# Shaping a minibinder against SpoVG

The target was septation protein SpoVG from a Spirochaetota bacterium.

Target sequence: MHDIITEVRVFPKENLGKTLGFANITILDKFVVKNLRIVQGDKGIFIGMPSNKRKNGDFIDLFFPITQDARDLITNAILEKYKEISNDPSAVSS

Starting binder: SLAEEKLLEIFRKEQGREPDAMELISEEPDPRDPSNIDAMAEFKFEKDGKTYYYFVNAVFDKNGELVTLFELLYDEDGEVKYARVLN

Computed backbone of the complex, before any changes:
């Protein structure tokens, strides 16, 4: 279990794009952050935060870590679950 | 399902077309209110020789009315064209 993150739900995509899937995380069994993106980047897989992006390119994250430790915590929790599901489809967390 | 039909209608309204493919990703009781349905789908379409994906996650109440909506349009390179939360 990663520190404050008490549940991770991963929703993998079926196709072969750079977006591998989506995730929801639960913090302290009390707060859900929905619709994080699991993205295959040039330097490895990264997690996109839920955001508003207007068609003109204006962009803002609705939720984001402000420390490296917090970013790693979110990233590692999601990637562990993603790898678990990718290797064993029956291991989907409810 | 009713959620599937409603998500398809959202796609049609927002993109003005029929999708080339649809994947229902999830349809489960809303953890905030189990009488609501939390539904998640993704649509694929081709436009001007390029592939686009429209991801939508909506919550519907017991009467089928929209409670919340998240939508995300992105392309085959993973570039987000727009993303919105509506409630």
């Amino acid at each position: 279990m990663h520190d404050i993150i008490t549940e991770v739900r991963v929703f993998p995509k079926e196709n072969l794009g750079k977006t591998l899937g989506f995730a929801n995380i639960t913090i302290l069994d009390k707060f859900v952050v929905k619709n994080l993106r699991i993205v295959q980047g040039d330097k490895g897989i990264f997690i996109g935060m839920p955001s508003n992006k207007r068609k003109n390119g204006d962009f803002i994250d609705l939720f984001f870590p402000i420390t490296q430790d917090a970013r790693d915590l979110i990233t590692n929790a999601i990637l562990e679950k993603y790898k678990e599901i990718s290797n064993d489809p029956s291991a989907v967390s409810s | 399902s009713l959620a599937e039909e409603k998500l398809l209608e959202i796609f049609r309204k927002e993109q003005g077309r029929e999708p080339d493919a649809m994947e229902l990703i999830s349809e489960e009781p809303d953890p905030r209110d189990p009488s609501n349905i939390d539904a998640m789908a993704e649509f694929k379409f081709e436009k001007d020789g390029k592939t686009y994906y429209y991801f939508v996650n909506a919550v519907f109440d017991k009467n089928g009315e929209l409670v919340t909506l998240f939508e995300l349009l992105y392309d085959e390179d993973g570039e987000v064209k727009y993303a919105r939360v509506l409630n």

Nothing was measured in the laboratory: all structures and outcomes are computed predictions.

## The binder's sheet and a flanking loop

The first variant combined P31R, K44E and F55Y, and predicted binding was greatly improved. In a binder loop, Arg31 formed a salt bridge with target Glu7, where proline had made no lasting contact. On strand 3, Tyr55 kept phenylalanine's packing against target Phe22 and added packing and a hydrogen bond to Asn35. Glu44, on strand 2, only grazed target Asn15. The new polar contacts probably helped, though no mutation was tested alone. This variant became the reference, the design to build on and compare against.

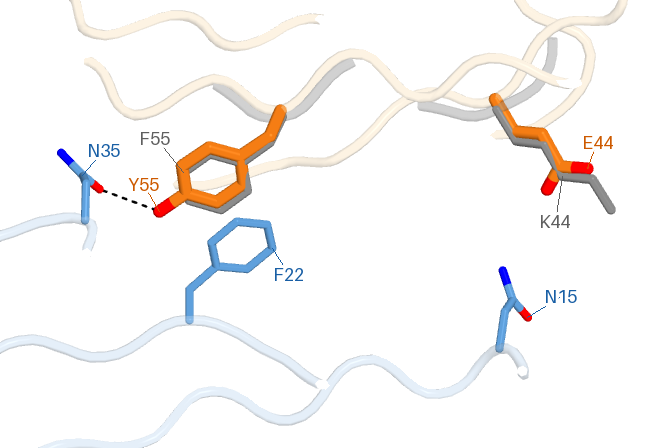
F55Y and K44E are shown near target Asn15, Phe22 and Asn35, with old side chains gray, new ones orange and target residues blue. Only one of the repeated predictions is pictured each time, with dashes for its possible hydrogen bonds; the description keeps to bonds found in a majority of the models.

With E28D, R31Q and A83I, the modelled interface deteriorated, and the reference stood. Binder Asp28 and Gln31 gave up the salt bridges to target Arg9 and Glu7, respectively. Gln31 rested against target Arg9 and Val32 instead, and Ile83 added packing along target Ser51 to Lys53, but this apparently could not replace the charge pairs.

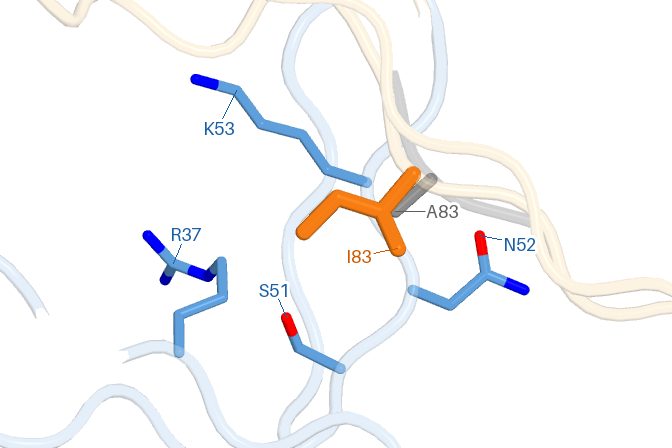
A83I is shown with target Arg37, Ser51, Asn52 and Lys53.

The pair L72M and A83S was predicted to boost binding and was carried forward. On strand 4, Met72 lay against target Phe22 and Arg37, as leucine had. On strand 5, Ser83 kept alanine's backbone pairing with target Lys53, while its hydroxyl bonded to the backbone of Ser51 and Lys53. That is the more visible gain, but either mutation may have contributed.

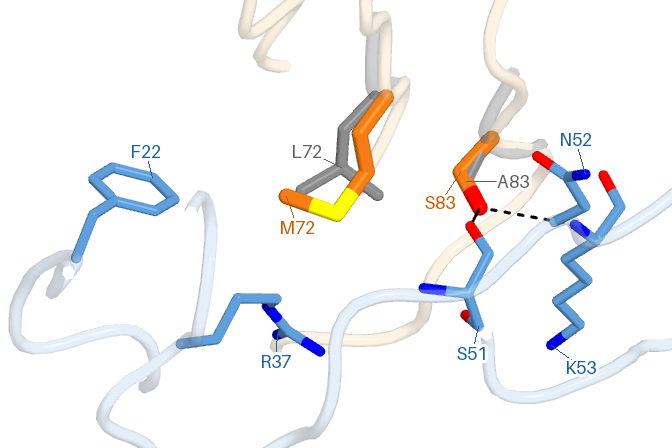
A83S and L72M appear with target Phe22, Arg37 and Ser51 to Lys53.

S83D alone was predicted to be very harmful and was dropped. The binder could no longer be placed reliably, so its new contacts are unknown. Aspartate's charged side chain cannot donate a hydrogen bond as serine's can, which plausibly matters so close to the target backbone.

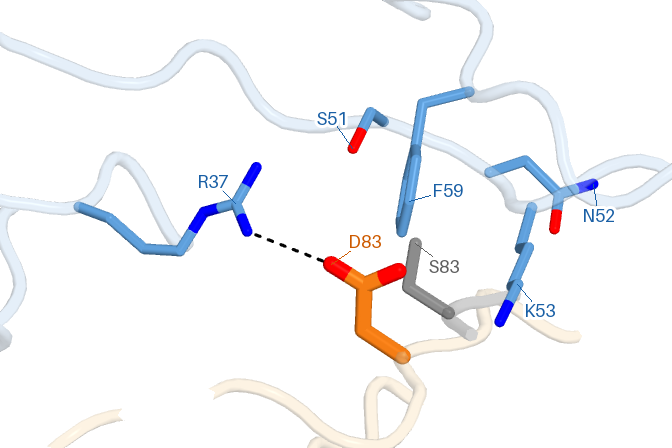
S83D is shown among target Arg37, Ser51 to Lys53 and Phe59.

## Around target Phe11, Phe22 and Asn35

I25M with R84T left predicted binding unchanged, and neither was kept. On strand 1, Met25 extended isoleucine's contact with target Phe11 to Lys13 and Phe22, while binder position 84 stayed at the fringe. Broader packing brought no evident benefit in this pairing.

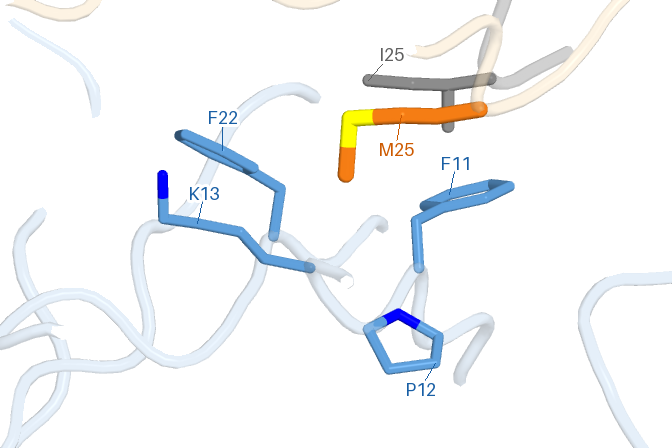
I25M appears beside target Phe11, Pro12, Lys13 and Phe22.

F70Y, on strand 4, was predicted to be harmless but no better, so Phe70 stayed. The ring still lay against target Asn35, and the added hydroxyl reached the backbone of Ser51. Such a bond may only repay the cost of taking the hydroxyl out of water.

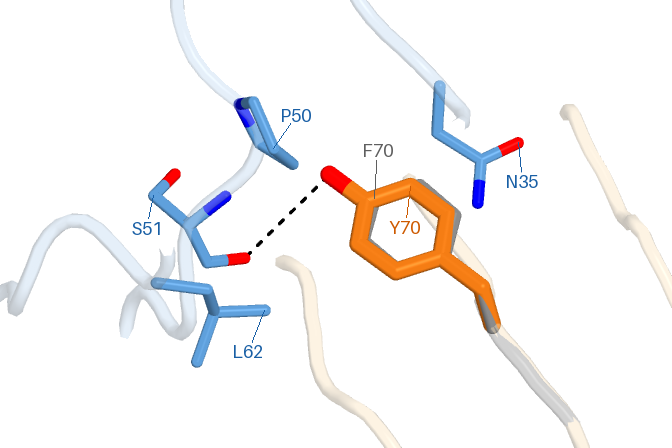
F70Y is shown with target Asn35, Pro50, Ser51 and Leu62.

A variant carrying Y55F, Y74F and S83F was predicted to bind far worse and was discarded. It gave no trustworthy bound arrangement. Each mutation removed a hydroxyl that had bonded to the target: binder Tyr55 to Asn35, Tyr74 to Lys13, and Ser83 to the backbone. Those losses, or the bulk of Phe83, could be responsible.

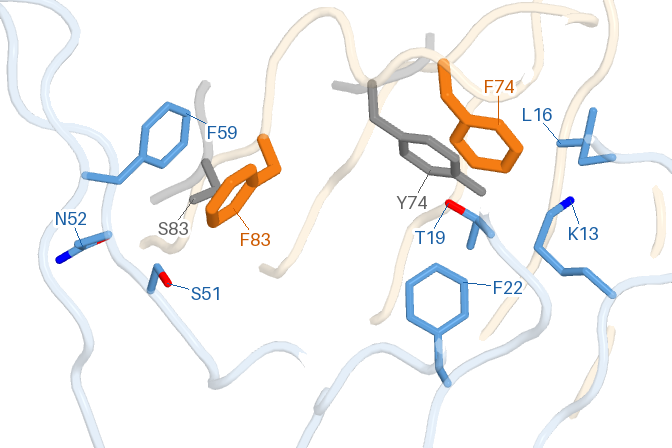
Y74F and S83F appear with target residues including Lys13, Thr19, Phe22 and Ser51.

## Charged residues around the rim

Together, R31K and M72Q reduced predicted binding and were not adopted. Binder Lys31 preserved the salt bridge to target Glu7, whereas Gln72 lost most of methionine's contact with target Phe22 and Arg37. This suggests that position 72 needs a hydrophobic side chain, although a cost from lysine cannot be excluded.

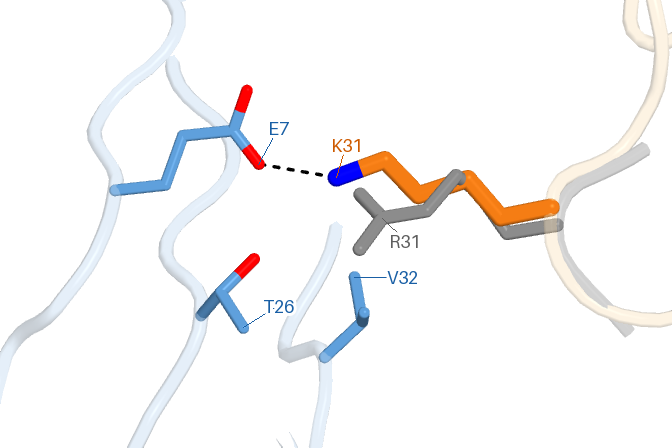
R31K is shown near target Glu7, Thr26 and Val32.

After E28T, on strand 1, predicted binding was about the same, and Glu28 was retained. Threonine lost the salt bridge to target Arg9 and merely brushed Ser94. That bridge therefore seemed dispensable, hinting that the earlier setback with E28D owed more to its companion mutations.

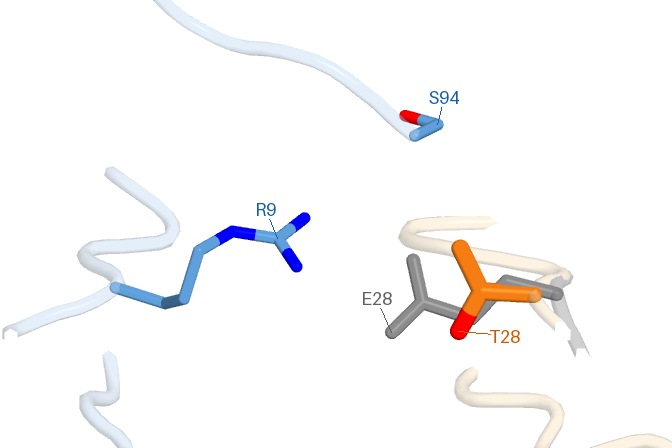
E28T appears with target Arg9 and Ser94.

The loop mutation E76D was predicted to be neutral and was left out. Glutamate had skimmed target Gly17 and Lys18, while Asp76 made a backbone-to-backbone hydrogen bond with Lys18. A bond between backbones does not require a particular side chain.

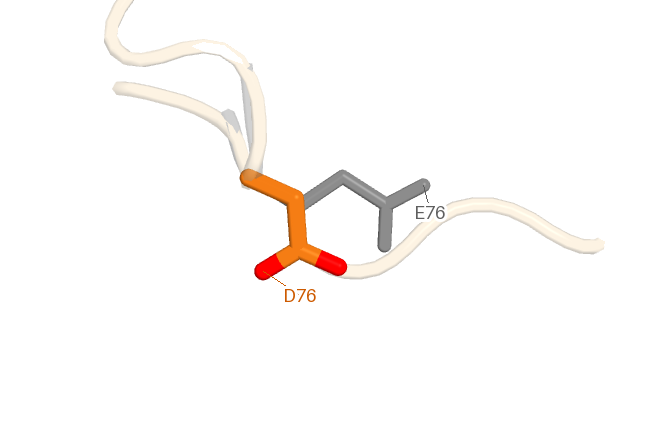
E76D is shown with no target residue near enough to draw.

Y53R, on strand 3, was predicted to diminish binding, so tyrosine stayed. Its ring had rested against target Lys13 and Asn15. Arginine gave up that packing and placed a positive charge beside the lysine, probably adding repulsion.

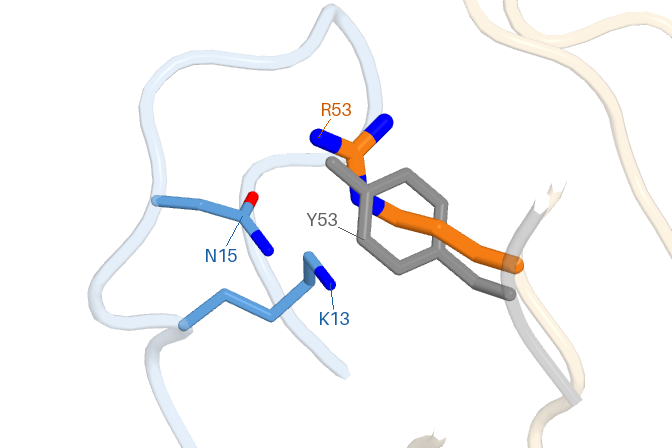
Y53R appears beside target Lys13 and Asn15.

With E42D, on strand 2, the modelled interface improved, giving a new reference. Yet the shorter side chain lost a salt bridge to target Lys13 and most of its contact with Phe22, so the local contacts do not explain the gain. Elsewhere, binder Glu23 gained packing and a hydrogen bond to the backbone of target Glu14, and binder Arg31 bonded to target Thr26, perhaps reflecting a small shift in fit.

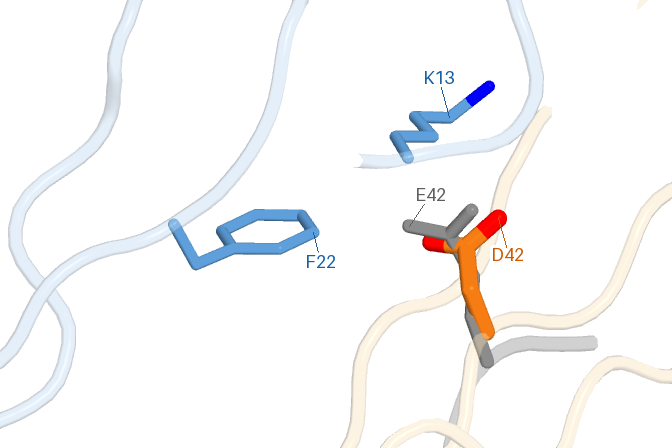
E42D is shown with target Lys13 and Phe22.

## Strand 5, its preceding loop and the central strands

G78A and V85A were jointly predicted to be helpful, and both entered the reference. In the binder loop, Gly78 had hardly reached the target, whereas alanine's methyl group settled against target Lys18 and Val39. On strand 5, Ala85 kept valine's backbone hydrogen bond to target Asn52. The added packing is a plausible cause, but the mutations were not separated.

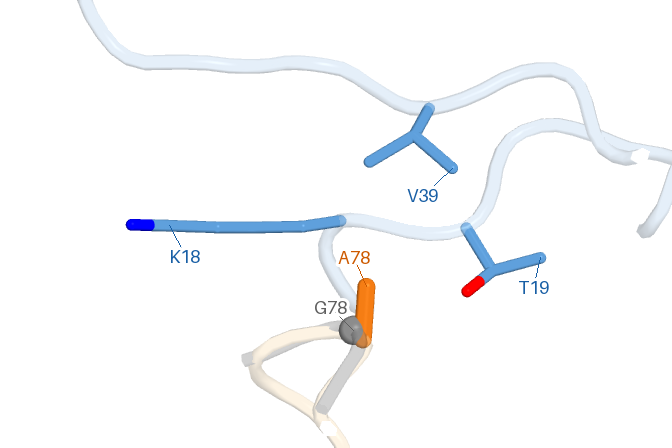
G78A appears with target Lys18, Thr19 and Val39.

Combining S26V, Y55W and N57H sharply reduced predicted binding, and the reference was kept. Binder Val26 met target Phe11 as serine had. Trp55 still lay on target Phe22 but lost both packing and hydrogen bonding to Asn35, and binder His57 lost asparagine's bond to target Lys34. Binder Tyr53, Ala78 and Glu79 also lost contacts, suggesting that the larger rings disturbed the wider fit.

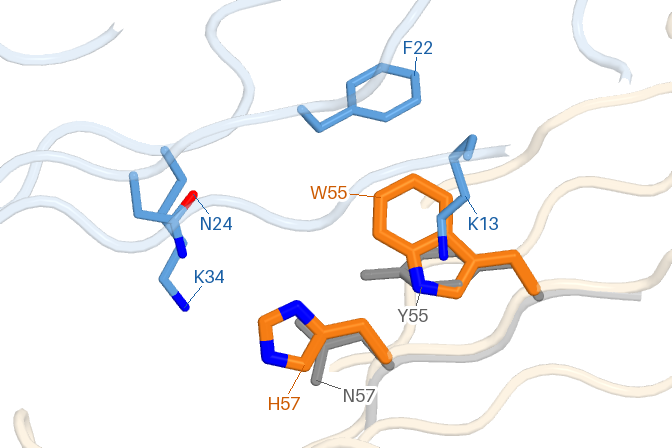
Y55W and N57H are shown near target Lys13, Phe22, Asn24 and Lys34, with the old binder laid onto the new pose.

D42Q, M72K and K81Y together made the modelled interface deteriorate severely and were rejected. No dependable placement emerged. Binder Asp42 and Lys81 had been marginal contacts, but Met72 had lain against target Arg37, which a lysine might repel. The other mutations could share the blame.

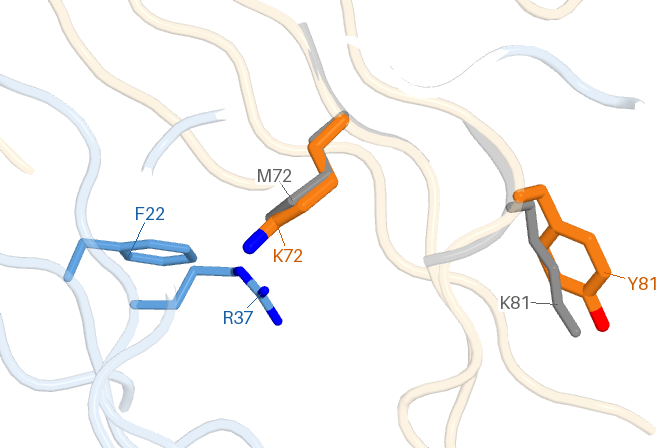
M72K and K81Y appear with target Phe22 and Arg37, with the variant laid onto the earlier design's pose.

V59I, on strand 3, made no appreciable difference to predicted binding and was not kept. Both side chains only just reached target Lys34, so the extra carbon apparently had little to engage.

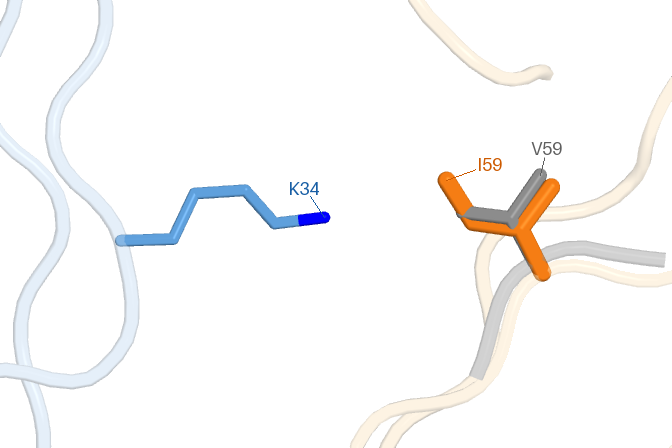
V59I is shown beside target Lys34.

## The whole interface

The best design carried P31R, E42D, K44E, F55Y, L72M, G78A, A83S and V85A. It was predicted to bind far better than the start, with a confidently modelled interface.

Final binder: SLAEEKLLEIFRKEQGREPDAMELISEEPDRRDPSNIDAMADFEFEKDGKTYYYYVNAVFDKNGELVTLFEMLYDEDAEVKYSRALN

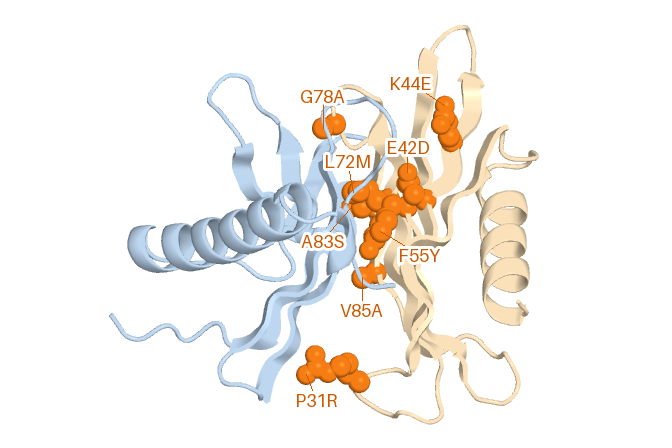
The final complex is shown with the target pale blue, the binder pale orange and side chains that differ from the start as orange spheres.

The predictions favor a binder that combines hydrophobic packing with well-placed hydroxyls. In the final model, binder Ile25 and Met40 covered target Phe11, Tyr53 and Tyr74 lay against target Lys13, and Tyr55 spanned target Phe22 and Asn35. Binder Asn57 bonded to target Lys34, and a small hydrogen-bond donor, Ser83, paired with the target backbone at Ser51 and Lys53. The favored combinations also had arginine at binder position 31 facing target Glu7, a hydrophobic chain at 72 and alanine at 78. At 42, aspartate was preferred to glutamate.

The predictions argue against aspartate at binder position 83 and arginine at 53. Less certainly, because the mutations came in groups, they disfavor polar or positive residues at 72, larger rings at 55 and 57, and stripping the interface hydroxyls. Extra contacts did not always help, and the salt bridges from binder positions 28 and 42 could be lost without predicted harm.